Q: A tryptophan lies in a helical patch on the target, an RNA polymerase sigma factor from Flavobacteriaceae. How does this nanobody meet it?

Target: MNQMEQEKLFMDWFDKYQGVIIKIARSFTSSADDFDDLYQEIIIQIWKSTVYFRGESSAMTWVYKVAINRATLWKKRESKRLELVKSIDLPLTLLKMDDGYPDHFEYLYEGIRKLNKIDRSLILLVLDEVSHKEISQIMGLSESAVGVRIHRVKKKLLGLIKRD

Starting nanobody: QVQLVESGGGLVQAGGSLRLSCAASGRTYGILAMGWFRQAPGKEREFVAAINLLGDSTYYADSVKGRFTISRDNAKNTVYLQMNSLKPEDTAVYYCAAGNRLPSEMRPSTVDYWGQGTQVTVSS

The predicted pose of the binder on its target:
């Protein structure tokens, strides 16, 4: 794949899926600086991934997988960094910048960030109206398992959204 | 938003070299490419060179190929333009540019952010 072909493919994906990349980055971060960093890492990985795409799945499935996998890895690195900072007795408030996201769905994203990796990935895909069949392919679960787990995650999320 | 700050312009003799720098700051997460345009007096702003987020995709105007090299330092969010074998016709104000299109699609109408410009003057 030459440079022009790679740019064209990437721009098609970017134009179509930028919204989902933003949602993923928001669900794994709680500050503007972290969002910006994760968003860029996801974009870089999607760019790099263009040369490996063989059309064995939909482009949507491919982009979601790349984005979710990168966000998960990024979150693990942040958790280890935070553990290190705690070991040197530094106040956590110095690490956090709460710029917020201008979004009336902030409640929802606060709840989503409290979900484990698998449940978070499921609910993000549901919010983008991805079919249960595609979700099963992305997540490596049976379609029946997807349905059962989505129901359970929705109930769990409702409990987490409650204030106080 | 995004701020772009150029440096490195000046006066140089024909055949000489200059290196321009452009540091990006602020909310840069939506930028897919950075690059350089130039504008001589009485002329339209023209594309010079662009580089993507990673630095592995570059695009050059025909008039500068082989003489100019664009590069970036991702840790500093800084893009460089190494200008060699300068000619009097390279004299212009050089503007740093950034946007959400990749290098081959950068043009004045697709640029989201401009720097203030830095003067490059090449004497004969």
């Amino acid at each position: 794949m030459n440079q022009m072909e790679q740019e064209k493919l990437f721009m098609d994906w970017f134009d179509k899926y930028q919204g989902v990349i933003i949602k993923i980055a928001r669900s794994f971060t709680s500050s503007a600086d972290d969002f910006d960093d994760l968003y860029q890492e996801i974009i870089i990985q999607i760019w790099k991934s263009t040369v490996y795409f063989r059309g064995e799945s939909s482009a949507m499935t491919w982009v979601y997988k790349v984005a979710i996998n990168r966000a998960t890895l990024w979150k693990k690195r942040e958790s280890k960094r935070l553990e290190l900072v705690k070991s040197i007795d530094l106040p956590l408030t110095l690490l956090k910048m709460d710029d917020g996201y201008p979004d009336h769905f902030e409640y929802l994203y606060e709840g989503i960030r409290k979900l484990n990796k698998i449940d978070r990935s499921l609910i993000l895909l549901v919010l983008d109206e991805v079919s249960h069949k595609e979700i099963s392919q992305i997540m490596g679960l049976s379609e029946s398992a997807v349905g059962v787990r989505i129901h359970r995650v929705k109930k769990k999320l409702l409990g987490l959204i409650k204030r106080d | 938003q995004v701020q772009l700050v150029e440096s490195g312009g000046g006066l140089v003799q024909a055949g000489g070299s200059l290196r321009l720098s452009c540091a990006a700051s602020g909310r840069t997460y939506g930028i897919l490419a950075m690059g350089w345009f130039r504008q001589a007096p009485g002329k339209e702003r023209e594309f010079v060179a662009a580089i993507n987020l990673l630095g592995d995709s570059t695009y050059y105007a025909d008039s500068v190929k082989g003489r100019f090299t664009i590069s970036r330092d991702n840790a500093k969010n800084t893009v460089y333009l190494q200008m060699n074998s300068l000619k009097p016709e390279d004299t212009a104000v050089y503007y740093c540019a950034a946007g959400n299109r990749l290098p081959s699609e950068m043009r004045p109408s697709t640029v989201d952010y401009w720097g203030q410009g830095t003067q490059v003057t090449v004497s004969s």

A: Numbering each chain sequentially, without an antibody scheme, that is the target's W47. The binder's CDR2 and CDR3 loops touch it, while CDR1 reaches target residues including F14, D36 and Y39. Every structure and outcome here is computed, and none is measured.

Q: Estimate whether Y29W+L32G improves, impairs, or maintains binding.

A: Likely impairs it, severely. In CDR1, Y29 rests against the target's F35, D36 and Y39, and L32 against its F10, M11 and F14. The variant has no reliable placement. Glycine may leave a hydrophobic gap, but either mutation could be responsible.

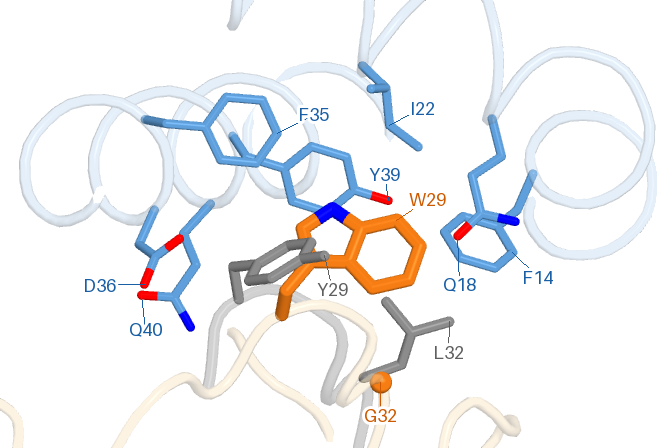
Y29W+L32G overlaid on the earlier pose, with old side chains gray, new ones orange, and target residues including F14, F35 and Y39 blue. Here and below, any dashes link polar atoms that lie close in one sampled model; the text counts only contacts that most of the models share.

Q: I'm thinking about Y29T+S104A. Worth it?

A: Probably not; predicted binding falls steeply, with no dependable pose. Threonine removes the ring lying against the target's F35 and Y39. Alanine removes the hydroxyl from CDR3's S104, which hydrogen-bonds to the target's E7. This round cannot separate the two.

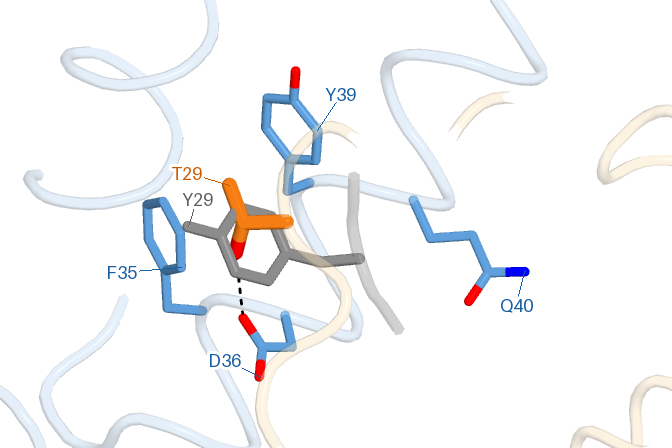
Y29T beside the target's F35, D36, Y39 and Q40.

Q: Would T58K+P103T disrupt binding?

A: Yes, heavy disruption is predicted. CDR2's T58 bonds through its backbone to the target's Q3, and CDR3's P103 only grazes the target's E7. These contacts explain little, and the variant's position is uncertain. Perhaps proline helps shape the loop.

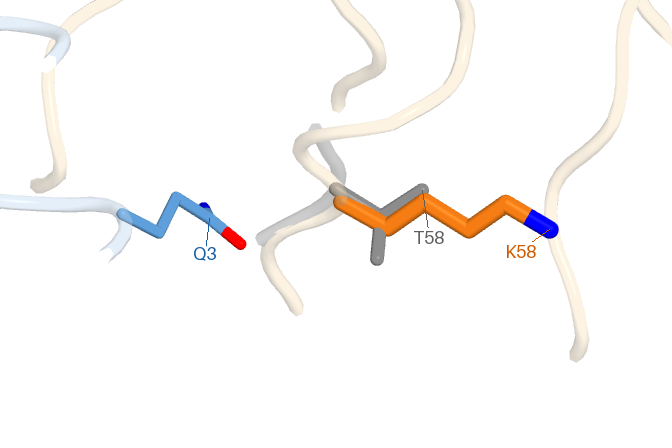
T58K overlaid on the earlier pose, near the target's Q3.

Q: True or false: R101M+P103N binds less tightly than the running best.

A: True, far less tightly in the prediction, and no convincing complex emerges. CDR3's R101 touches the target's M11 and forms a salt bridge with its D15. Neutral methionine cannot supply that charge, though losing the proline may also matter.

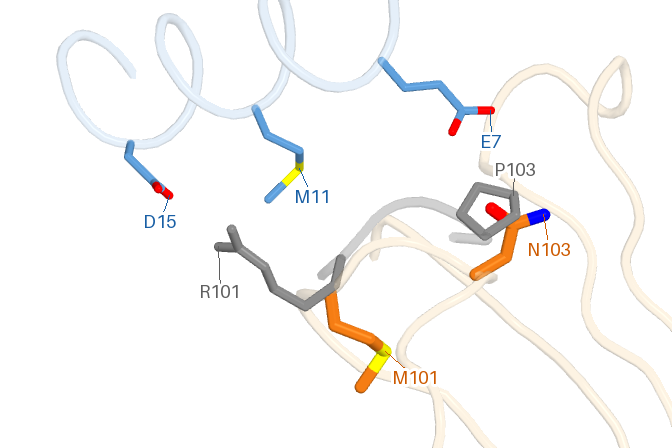
R101M+P103N near the target's E7, M11 and D15.

Q: Is binding preserved, improved, or reduced following S104G?

A: Predicted to be roughly preserved, so the starting design stays. Glycine loses contact with the target's M4 and the side-chain hydrogen bond to its E7, but keeps the backbone bond. The binder's Y59 also settles against E7. The serine hydroxyl therefore seems dispensable.

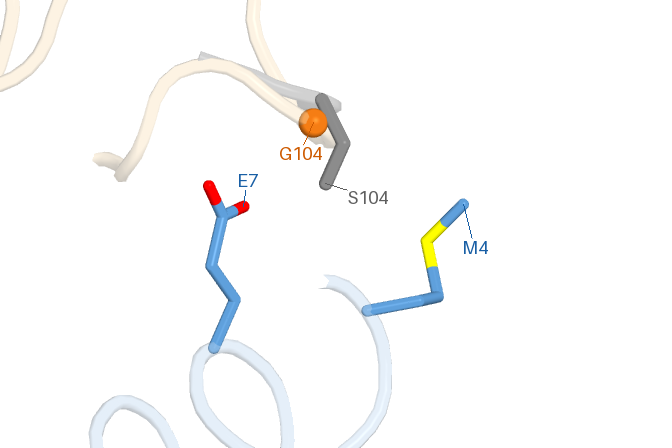
S104G beside the target's M4 and E7.

Q: Does L32V+E105S favour binding or disfavour it?

A: It is predicted to disfavour it strongly, leaving no trustworthy pose. Valine may be too short to reach the target's F10, M11 and F14 as leucine does. CDR3's E105 only brushes the target's M11, but its replacement could contribute.

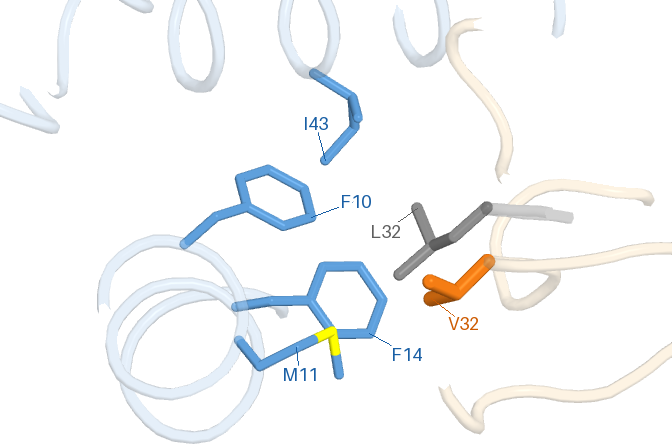
L32V among the target's F10, M11, F14 and I43.

Q: Estimate whether N100I improves, impairs, or maintains binding.

A: Likely impairs it greatly. CDR3's N100 hardly reaches the target's M11 and F14, and the variant cannot be placed reliably, so contacts don't explain this. Branched, nonpolar isoleucine might disturb the loop's shape.

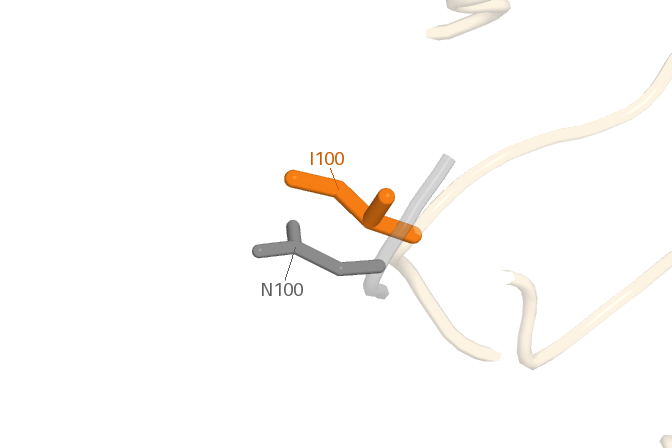
N100I, with no target residue near enough to draw.

Q: How about L54F? Worth it?

A: Probably, yes; a gain in binding is predicted. In CDR2, leucine touches the target's I44, W47 and K48. Phenylalanine gives up K48 but adds F10 and I43, suggesting that its ring suits this hydrophobic patch. The binder's Y29 and N100 gain contact with the target's Q40 and F14, respectively, while binder residues D56 and T58 lose their hydrogen bonds. L54F becomes the running best.

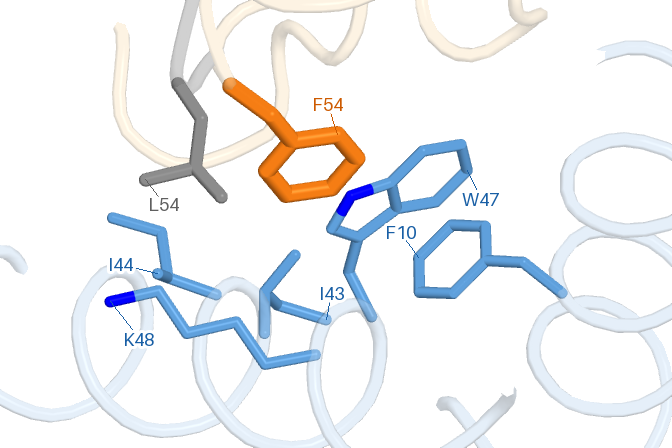
L54F among the target's F10, I43, I44, W47 and K48.

Q: Would L53I+F54V disrupt binding?

A: No, it enhances predicted binding, and both mutations carry forward. The binder's L53 has no steady contact in the running best, whereas I53 meets the target's I44. V54 keeps the target's I44 and W47 but releases F10 and I43. The binder's D56 regains its hydrogen bond to W47, and S57 leans on that ring. The branched pair may let CDR2 sit better, though neither earns credit alone.

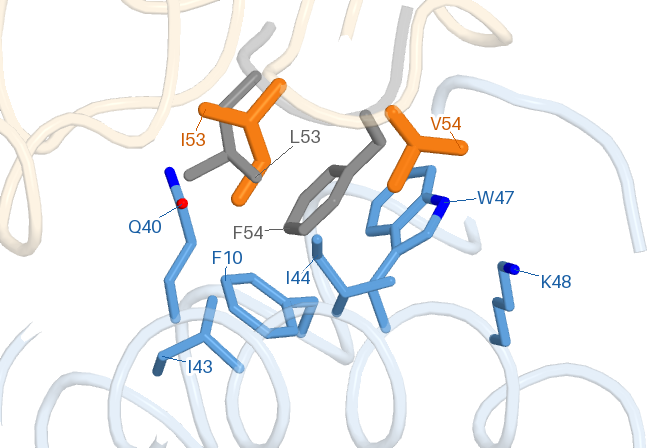
L53I+F54V near the target's F10, I43, I44 and W47.

Q: True or false: N52Y+D56L binds less tightly than the running best.

A: True; modelled binding is much weaker. CDR2's N52 only skims the target's W47, while tyrosine reaches its E7, F10 and W47. However, L56 loses aspartate's hydrogen bond and packing with W47, and the binder's I53, S57 and L102 lose contact with the target's I44, W47 and F10, respectively. The added ring may crowd its neighbours.

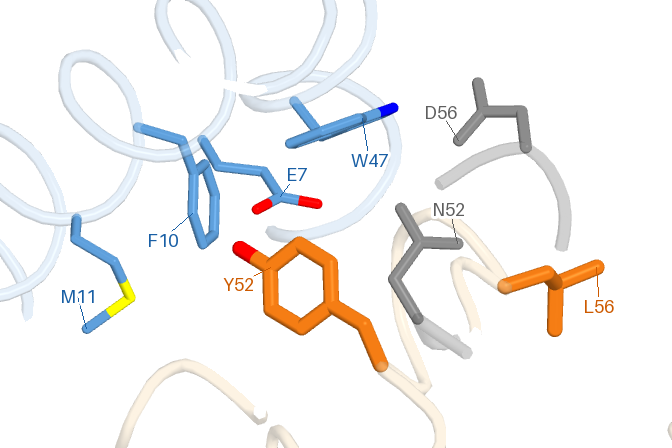
N52Y+D56L beside the target's E7, F10, M11 and W47.

Q: Is binding preserved, improved, or reduced following T58I+L102M?

A: Improved, by prediction, making this the running best. The binder's I58 bonds through its backbone to the target's Q3, as threonine can. CDR3's M102 touches the same target residues as leucine: E7, F10, M11 and W47. The new packing comes from the binder's Y59, against the target's Q3, M4 and E7. Flexible methionine may fit better, or isoleucine may help position Y59.

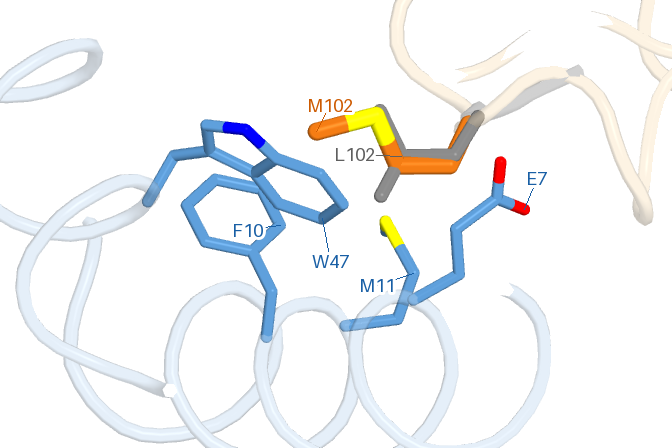
L102M among the target's E7, F10, M11 and W47.

Q: Does S57T favour binding or disfavour it?

A: Disfavours it, according to the prediction. CDR2's S57 touches the target's Q3 and W47 and hydrogen-bonds to its E7. Threonine touches Q3 and E7 but loses both the bond and W47. Its extra methyl may turn the hydroxyl away.

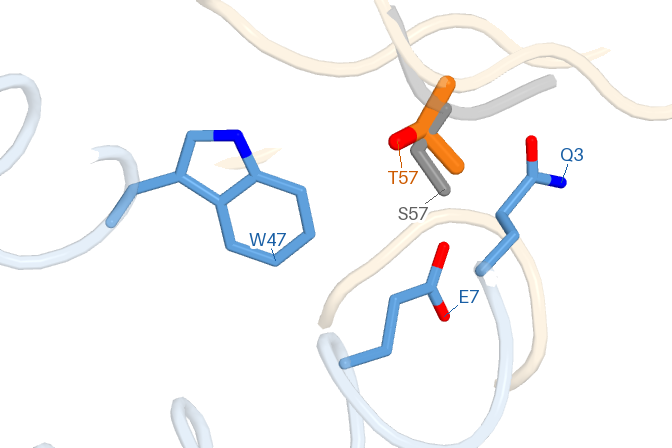
S57T beside the target's Q3, E7 and W47.

Q: Estimate whether D56F+P103L improves, impairs, or maintains binding.

A: Likely impairs it sharply. Neither new side chain finds a steady partner, and the binder's D56 hydrogen bond to the target's W47 disappears. Binder residues L32, I53 and S57 also lose packing. Aspartate's acceptance of a bond from the indole NH may matter, although the proline changes too.

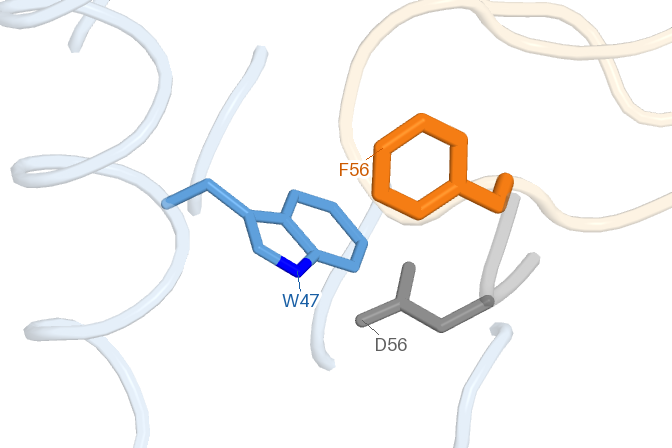
D56F near the target's W47.

Q: I'm considering M102H. Worth it?

A: Probably not; binding is expected to drop drastically, with no credible pose. Methionine nestles among the target's E7, F10, M11 and W47. A rigid, polar histidine ring plausibly suits this mostly hydrophobic spot poorly.

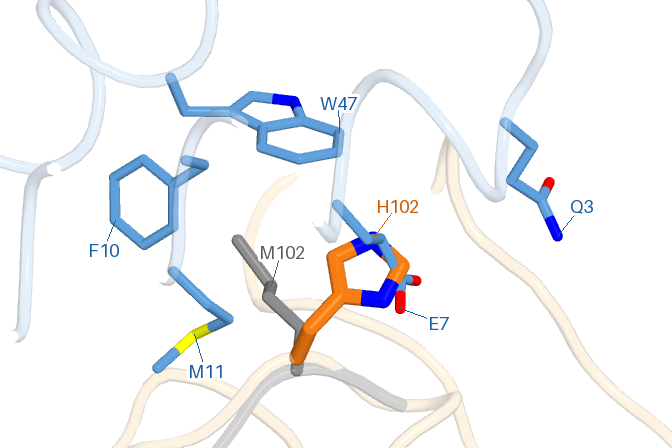
M102H overlaid on the earlier pose, near the target's E7, F10, M11 and W47.

Q: Would G30D+D56L disrupt binding?

A: Yes, predicted binding suffers badly. CDR1's position 30 only grazes the target's Y39, before and after. L56 loses aspartate's hold on the target's W47, and the binder's I53, S57 and R101 slip from the target's I44, W47 and M11, respectively. Similar CDR2 losses accompany every D56 replacement, which implicates that position, though no round isolates it.

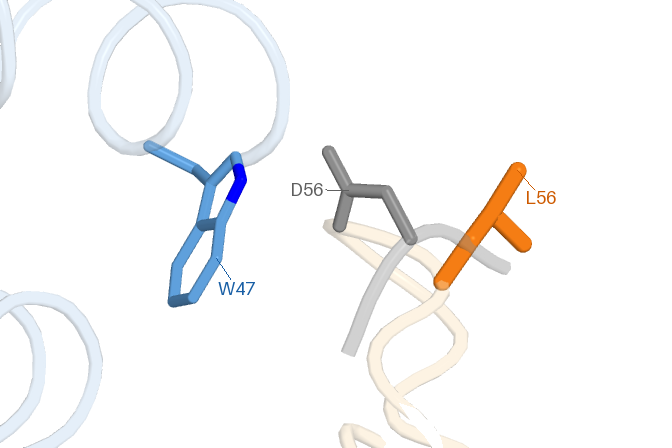
D56L near the target's W47.

Q: Which design comes out best overall?

A: The one carrying L53I+L54V+T58I+L102M relative to the start. Its predicted binding is far better, and its interface is modelled with confidence.

Final nanobody: QVQLVESGGGLVQAGGSLRLSCAASGRTYGILAMGWFRQAPGKEREFVAAINIVGDSIYYADSVKGRFTISRDNAKNTVYLQMNSLKPEDTAVYYCAAGNRMPSEMRPSTVDYWGQGTQVTVSS

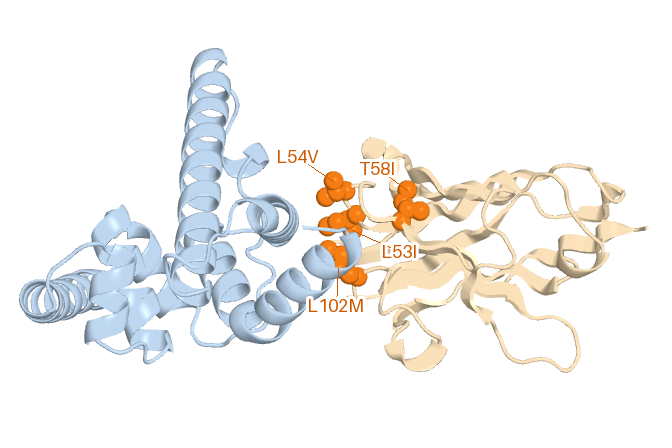
The whole final complex, with the target pale blue, the binder pale orange, and side chains that differ from the start as orange spheres.

Q: So what does this target want from a binder?

A: The predictions favour hydrophobic packing around the target's W47, I44 and F10, edged by polar bonds. On the binder, that means isoleucine and valine at 53 and 54, and methionine at 102, which gains together with I58. Small polar D56 and S57 bond to the target's W47 and E7, while the binder's aromatic Y59 covers the target's Q3, M4 and E7.

They also favour keeping the binder's aromatic Y29 and aliphatic L32, with positive R27 and R101 facing the target's D36 and D15. That evidence is softer, since R27 is never mutated and the others change only in pairs. Position 104 tolerates glycine.

The predictions argue against histidine at 102, threonine at 57, isoleucine at 100 and, from paired mutations only, hydrophobic replacements for D56 or loss of P103. Even a loop residue that scarcely touches the target may be costly to change.